# Interface mutations in a nanobody designed against a phosphohistidine phosphatase

The target is a phosphohistidine phosphatase from Alphaproteobacteria, and the binder is a 116-residue nanobody. Residues are numbered sequentially along each chain, not by an antibody scheme.

Target sequence: MLTLLLFRHAKSDWSADLADHERPLNKRGVKAAPLVARHIASSGQTPDRILCSDAARTRATLSLALTELPNPAPAVDIDERLYLAAAETILDVIRERAGKTDNRLMVIGHNPGLHALALTLIGNGDKKSIGTMATKFPTAALAIITFDTDTWTGIGPASGTLVAFLVPRDLD

Starting design: EVQLVESGGGLVQPGRSLTLSCAASGFTLSNNAAGWYRQAPGKQRELVAAIVLGSTYYADSVKGRFTISRDNAKNSIYLQMNSLRPEDTALYYCAADNYDTDDLYWGQGTQVTVSS

Modelled complex:
């Protein structure tokens, strides 16, 4: 069984005259990322590997999340292909970067691609959770998807079960 | 300023087809989440179909009978409803989420009634 955590970056700041790639987290985002990471840790969902977009807001989300995750720390890959990536590109990066011993993998990325990937992969799960996730995938939201397969190349459309969809407002 | 306007509802016989349309203004659908929801009398609003880019999701009750699609040039989504059943009778809503603001928008709804 493989577990995929899809983690949308935390809320970003729009006030500065910066390129999109360089937009930082806002104050709410800085508070939200650790909340979600503490839940990941306390629920036994600490990933073996994290794949993270190279944008400022995703890297900051990663740095804040790592402060809450237990040792041994996840392996970390920063991959520029994940920046504003389409769902198919995210899946290609997962299949390329996941190690043979990685049973739990987290992607820190962006919508719409992250949301589209979640919709593509989910074939089962709690109907209310799926409905909530399908409606809205907010900043710092986390989808936890399991696959009854032994290989990351074996994940595909409708092959996953949504076991949890978490938003930061529900964790405090 | 942001508006979602549904159309295409009506009274149809069981087994027939109907196409719902939702046109957006003040808001671009192509890079955001959108979907169709329905609420039957005395029941909670439920997801029917969702679309994000090329990815779709369908409720089990409509899978194989309903198809969601998007036309980016018309800034619209559609719901093709085939093999309609009396159980599909409901008020159908279009919804869309703006990823930049996390604001969720709803249309006013269009009634679909399936009866003999």
């Amino acid at each position: 069984m493989l577990t995929l955590l899809l983690f949308r970056h935390a809320k970003s700041d729009w006030s500065a005259d910066l390129a999109d790639h360089e937009r930082p987290l806002n104050k709410r985002g800085v508070k939200a990322a650790p909340l979600v990471a503490r839940h990941i840790a306390s629920s036994g969902q600490t990933p073996d590997r994290i794949l993270c977009s190279d944008a400022a807001r995703t890297r900051a989300t990663l740095s804040l999340a790592l402060t809450e995750l237990p040792n041994p720390a996840p392996a970390v890959d920063i991959d520029e292909r994940l920046y504003l990536a389409a769902a198919e590109t995210i899946l290609d990066v997962i299949r390329e970067r996941a190690g043979k011993t990685d049973n739990r993998l987290m992607v820190i990325g962006h919508n719409p691609g992250l949301h589209a990937l979640a919709l593509t992969l989910i074939g089962n799960g709690d109907k209310k959770s799926i409905g909530t996730m399908a409606t809205k995938f907010p900043t710092a939201a986390l989808a936890i998807i399991t696959f009854d397969t032994d290989t990351w190349t074996g994940i595909g459309p409708a092959s996953g079960t949504l076991v949890a969809f978490l938003v930061p407002r529900d964790l405090d | 300023e942001v508006q979602l306007v549904e159309s295409g509802g009506g009274l149809v016989q069981p087994g027939r087809s109907l196409t719902l349309s939702c046109a957006a203004s003040g808001f671009t659908l192509s890079n955001n989440a959108a979907g169709w929801y329905r609420q039957a009398p005395g029941k909670q609003r439920e997801l029917v179909a969702a679309i994000v880019l090329g990815s779709t999701y369908y409720a089990d009750s409509v899978k194989g009978r309903f198809t969601i699609s998007r036309d980016n040039a018309k800034n619209s989504i559609y719901l093709q409803m085939n093999s309609l059943r009396p159980e599909d009778t409901a008020l159908y809503y279009c919804a869309a989420d703006n990823y930049d603001t996390d604001d969720l928008y709803w249309g006013q709804g269009t009634q679909v009634t399936v009866s003999s």

The site on the target combines a largely nonpolar helical surface, including Pro112, Ala116, Leu119 and Ile130, with nearby polar and basic residues such as Arg8, Thr135 and Lys136. The nanobody meets it with CDR2, CDR3 and part of its framework.

All structures and outcomes described here are computed, and none is measured. Each mutant is built on, and compared with, the working design, meaning the best design up to that point.

## D97E and Y99L

With D97E and Y99L, the binder's predicted hold on the target is far looser. In the starting CDR3, Asp97 forms a salt bridge with target Lys136. Binder Tyr99 lies against target Asn111, Pro112 and His115, hydrogen bonding to His115 and, through its backbone, to Arg8. The mutant cannot be placed reliably. Losing the aromatic ring or lengthening the acid could each be responsible, and neither mutation is kept.

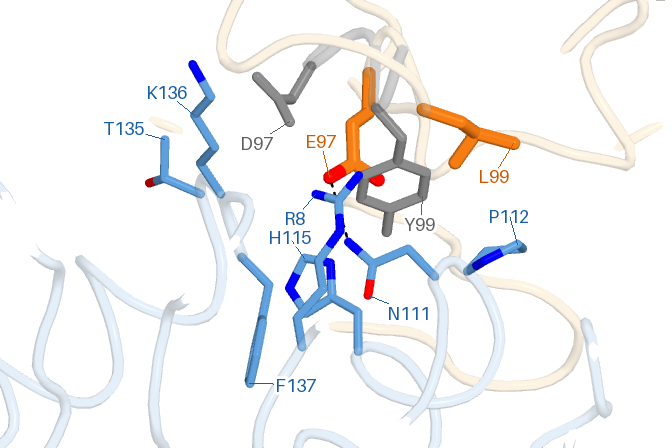
Binder mutations D97E and Y99L near target Arg8, His115 and Lys136, with old side chains in gray, new ones in orange and target residues in blue. Here and below, any dashes link polar atoms that lie close in one sampled model; only those that persist from model to model count as bonds in the text.

## L53R

Our model suggests that L53R severely hinders recognition of the target. Leu53 in CDR2 rests on target Pro112, whereas the arginine mutant has no well-defined binding mode. A long, charged side chain may be hard to accommodate beside this nonpolar ring, and leucine stays.

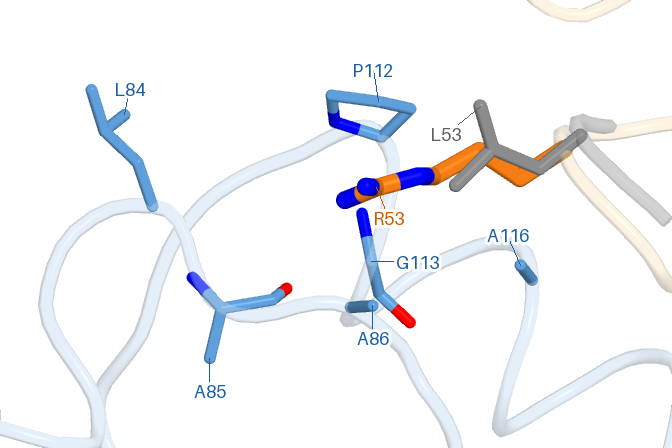
L53R superimposed on the working design's pose, near target Leu84, Pro112 and Ala116.

## S55E

Predicted binding after S55E is much weaker. Ser55 in CDR2 sits against target Ala116 and hydrogen bonds to its backbone and to Thr120. Glutamate keeps the Ala116 contact and the Thr120 bond, but the backbone bond disappears and the binder shifts. The larger, charged residue probably fits poorly so close to the helix, and it is rejected.

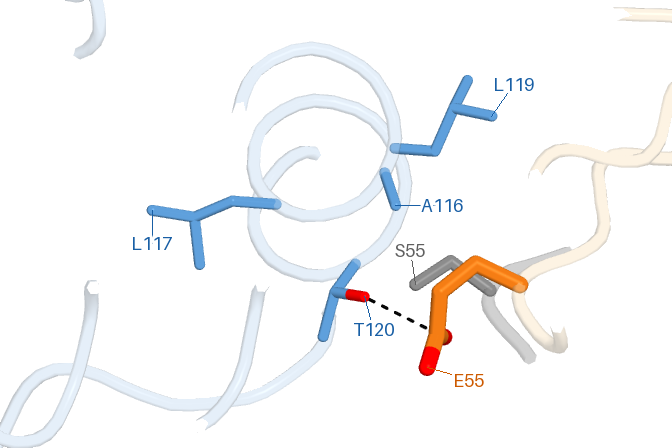
S55E beside target Ala116, Leu119 and Thr120.

## V52Y and Y99D

The mutant carrying V52Y and Y99D is predicted to be a far weaker binder than the working design. Val52 in CDR2 nestles among target Pro112, His115, Ala116 and Leu119. Tyrosine may overfill that space, while aspartate cannot reproduce the broad packing of binder Tyr99. No dependable complex emerges to separate these explanations, and both mutations are dropped.

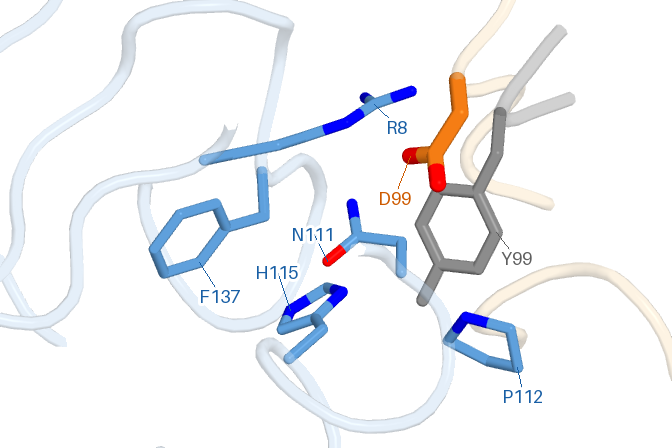
Y99D overlaid on the working design's pose, with target Arg8, Asn111, Pro112 and His115.

## Y57L

Y57L seems to help predicted binding greatly. Tyr57 in CDR2 contacts only target Ile130, whereas leucine reaches Leu119, Ile122 and Ile130. Binder Ala50 also gains contact with target Ala134. The branched aliphatic side chain appears to fit this hydrophobic patch better than a flat ring with a polar tip. This mutant becomes the working design.

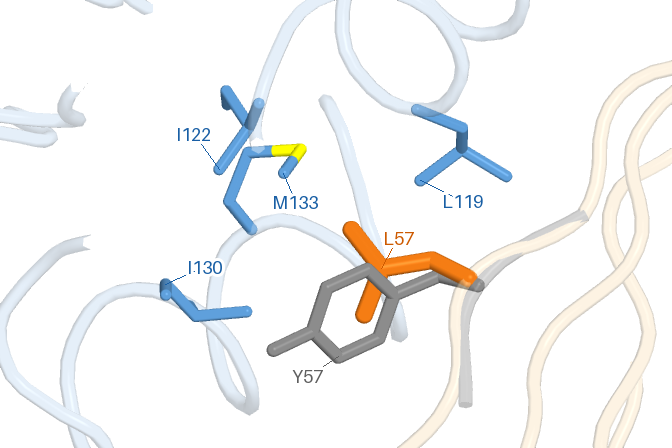
Y57L among target Leu119, Ile122, Ile130 and Met133.

## L104E

L104E leaves the modelled hold about as tight as before. This CDR3 position trades packing against target Thr135 for a salt bridge with Lys136. Binder Ala33 gains contact with target Thr135, and binder Tyr37 bonds to the backbone of target Gly131. However, binder Leu57 leaves target Ile122, and binder Asp102 loses its backbone bond to Lys136. Gains and losses seem to cancel, and the working design is unchanged.

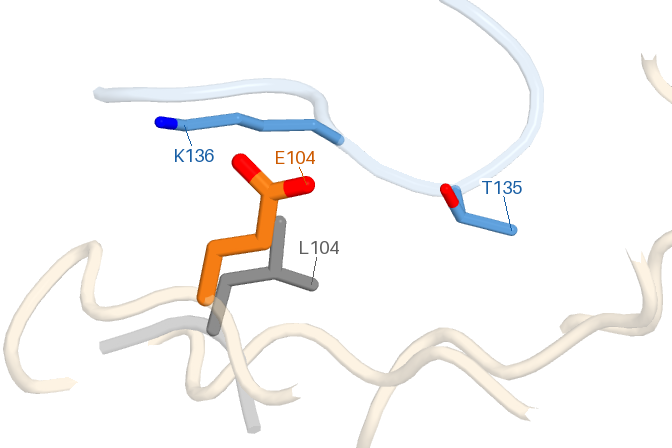
L104E beside target Thr135 and Lys136.

## V52Y and D102Q

The model suggests that V52Y with D102Q strongly impairs recognition. In the working design, Val52 fits against the target helix and Asp102 in CDR3 pairs with target Arg8. The mutant adds bulk at the first position and removes the charge at the second. Either could be costly, but its placement on the target is too uncertain to tell. The pair is discarded.

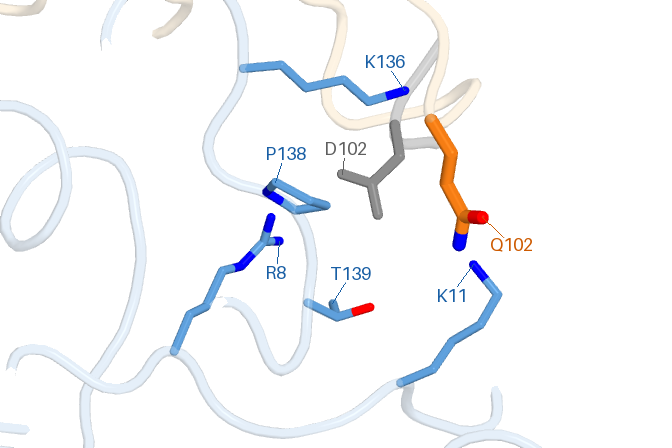
D102Q laid onto the working design's pose, near target Arg8, Lys11 and Pro138.

## S55I and D100V

Binding after S55I and D100V is expected to be weaker. Binder Ile55 touches target Ala116, Leu119 and Thr120 but makes neither of serine's hydrogen bonds. In CDR3, Val100 lies against target Trp14, as aspartate does. Binder Leu47 and Ala50 lose target Ala134, and binder Leu57 loses target Ile122, suggesting that the pair disturbs the fit of the surrounding surface. Neither mutation is retained.

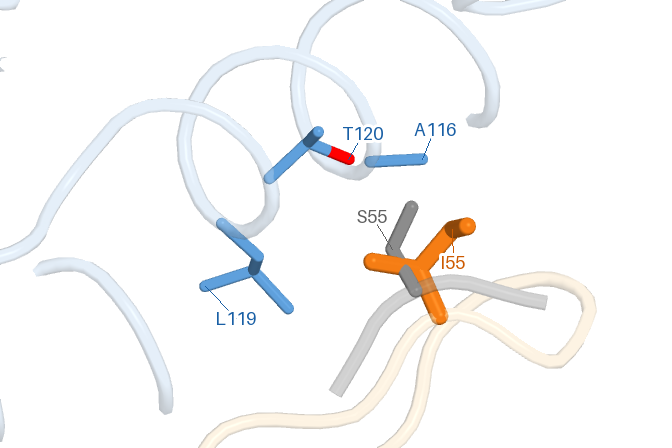
S55I facing target Ala116, Leu119 and Thr120.

## N98D and L104F

Set against the working design, the mutant with N98D and L104F is a roughly equivalent binder in the model. Binder position 98 makes no lasting target contact with either side chain. Binder Phe104 keeps the contact with target Thr135 and adds Lys136. As with L104E, binder Ala33 and Tyr37 gain contacts while Asp102 loses its backbone bond. The extra aromatic surface brings no evident net benefit, and the pair is not adopted.

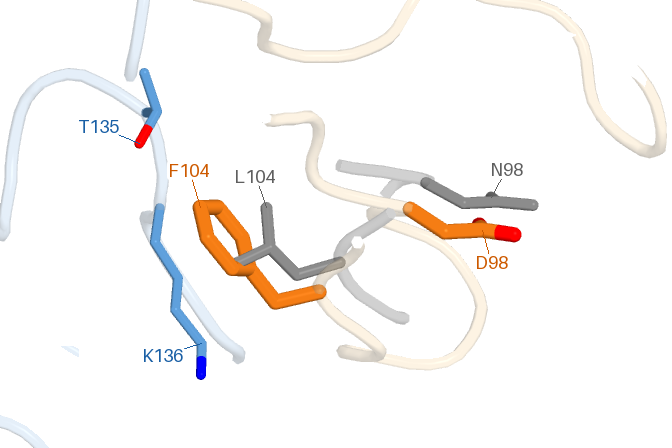
N98D and L104F with target Thr135 and Lys136.

## S55A

S55A seems to matter little for predicted binding. Alanine still touches target Ala116 but forfeits both hydrogen bonds, and binder Asp60 gains a salt bridge with target Lys127. Taken with the glutamate and isoleucine mutants, this suggests that small size counts for more here than hydrogen bonding. The working design keeps serine.

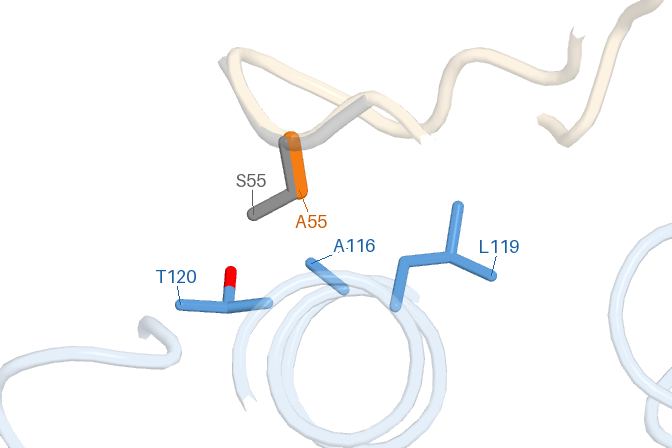
S55A next to target Ala116, Leu119 and Thr120.

## V52I

V52I makes the computed hold much looser. Isoleucine retains target His115, Ala116 and Leu119 but loses Pro112. Binder Ala50 and Asp102 also part from target Ala134 and Pro138, respectively, although binder Asp97 gains a salt bridge with target Lys136. So large a cost for one added methylene group suggests a closely fitted space, and valine stays.

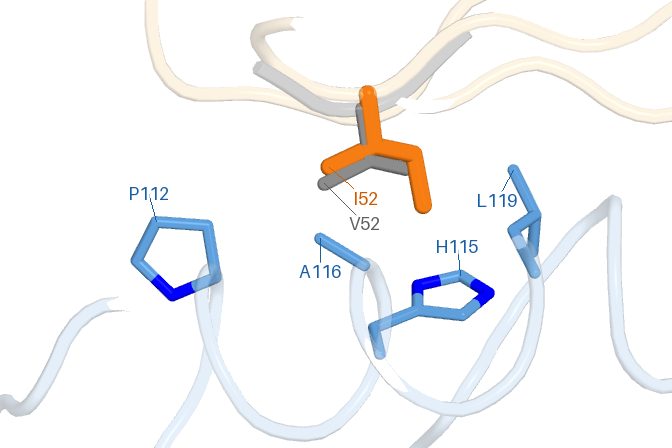
V52I among target Pro112, His115, Ala116 and Leu119.

## D97S and L104E

Our model suggests that D97S with L104E enhances recognition of the target. In the working design, Asp97 only packs against target Lys136. Serine keeps that contact and adds a hydrogen bond to the backbone of target Thr135, while binder Glu104 forms a salt bridge with Lys136. The surrounding gains and losses resemble those of L104E alone, with added packing of binder Tyr37 against target Gly131.

Because L104E alone is neutral, the improvement appears to need D97S, either by itself or in partnership. One acid near the lysine may serve better than two. Both mutations join Y57L in the working design.

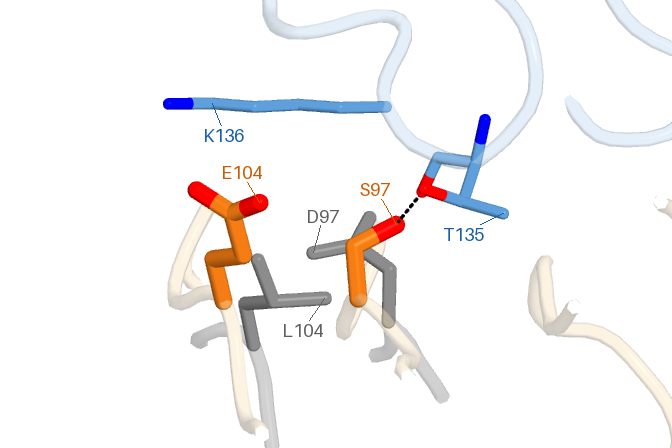
D97S and L104E beside target Thr135 and Lys136.

## S55A in the D97S and L104E background

Predicted binding after S55A is again about the same. Alanine preserves the contact with target Ala116 and loses both hydrogen bonds, this time with no new contact elsewhere. Those bonds therefore seem to contribute little overall. Serine is retained.

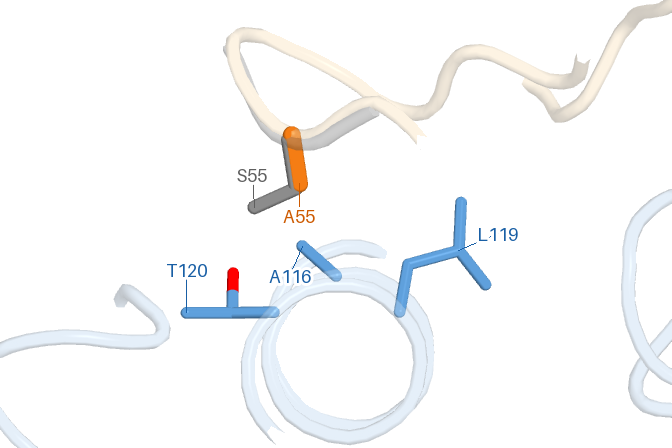
S55A with target Ala116, Leu119 and Thr120.

## L53S and S97L

The mutant combining L53S and S97L is modelled as a weaker binder than the working design. Binder Ser53 only grazes target Pro112 and Ala116. Binder Leu97 still touches target Lys136 but cannot bond to the Thr135 backbone. Binder Ala33 and Tyr37 lose packing, and Asp102 loses a salt bridge that the working design makes with target Lys11. New contacts with target Lys127 and Ile122 apparently do not compensate. The cost cannot be assigned to one mutation, and both are dropped.

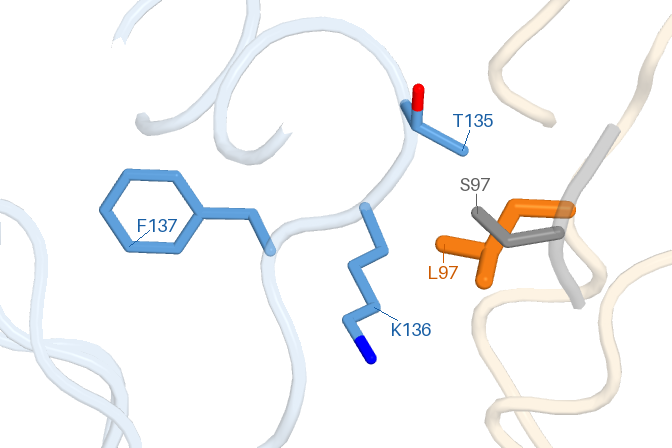
S97L near target Thr135, Lys136 and Phe137.

## S55R and D102H

S55R with D102H seems to hurt predicted binding. Binder Asp102 forms salt bridges with target Arg8 and Lys11. Histidine loses both, though it keeps the contact with target Pro138 and the hydrogen bonds to Thr139. Binder Arg55 gains a salt bridge with target Glu88 but gives up the bond to the Ala116 backbone. Lost charge pairing and added bulk may both contribute, and the pair is rejected.

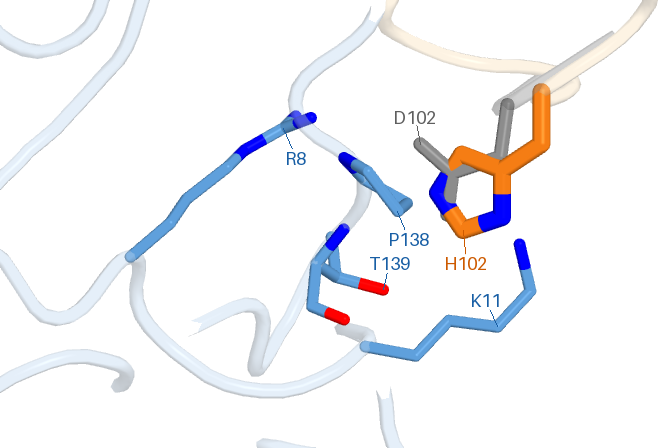
D102H among target Arg8, Lys11, Pro138 and Thr139.

## D102Y

With D102Y, the predicted hold is far looser. Tyrosine keeps target Pro138 and bonds through its backbone to target Lys136, but loses both salt bridges and the Thr139 hydrogen bonds. Binder Ala33 and Tyr37 also lose contacts, while binder Lys63 and Glu104 gain others. This single mutation supports the inference that the basic site needs a compact acid, and aspartate stays.

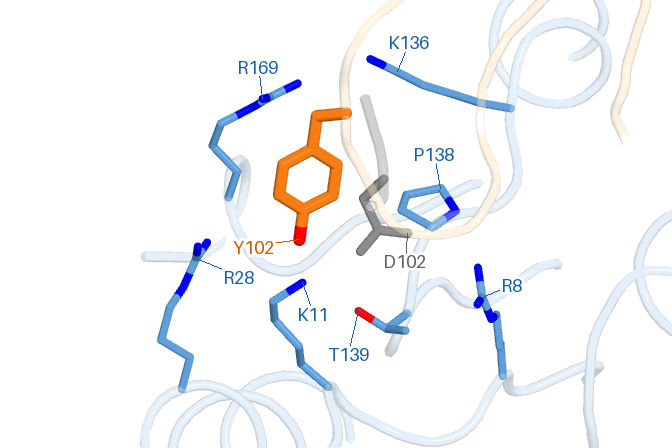
D102Y near target Arg8, Lys11, Lys136, Pro138 and Thr139.

## L53G and S55A

The model suggests that L53G with S55A has little effect on recognition. Binder Gly53 makes no persistent target contact, and Ala55 still touches target Ala116. Since S55A alone is neutral, leucine's contact with target Pro112 appears dispensable. The earlier L53R penalty then more likely reflects the arrival of arginine than the loss of leucine. The working design is unchanged.

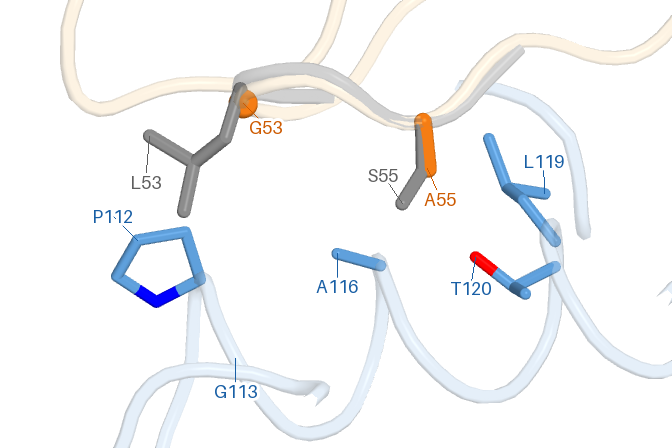
L53G and S55A along target Pro112, Gly113, Ala116 and Thr120.

## The design carrying Y57L, D97S and L104E

The best design overall carries Y57L, D97S and L104E. It is predicted to bind far better than the starting design, and its interface is modelled with confidence.

Final design: EVQLVESGGGLVQPGRSLTLSCAASGFTLSNNAAGWYRQAPGKQRELVAAIVLGSTLYADSVKGRFTISRDNAKNSIYLQMNSLRPEDTALYYCAASNYDTDDEYWGQGTQVTVSS

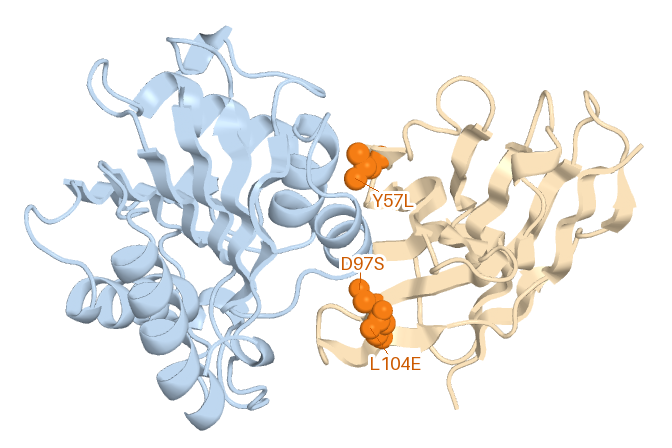
The whole final complex, with the target in pale blue, the binder in pale orange and the side chains that differ from the start as orange spheres.

Against the target's helical surface, the predictions favor closely sized aliphatic residues in CDR2: valine at binder position 52, among target Pro112, His115, Ala116 and Leu119, and leucine at 57, against target Leu119 and Ile130. Binder position 55 is best kept small, as serine or alanine, while position 53 tolerates glycine. Framework residues Tyr37 and Leu47 extend the interface over target Gly131, Ala134 and Thr135.

In CDR3, the predictions favor aspartate at 102 to meet target Arg8, Lys11 and Thr139, and serine at 97 together with glutamate at 104 to engage target Thr135 and Lys136. Binder Tyr99 appears worth keeping, although it is replaced only in double mutants. The predictions argue against anything bulkier than valine at 52, arginine at 53, large side chains at 55 and removal of the acid at 102.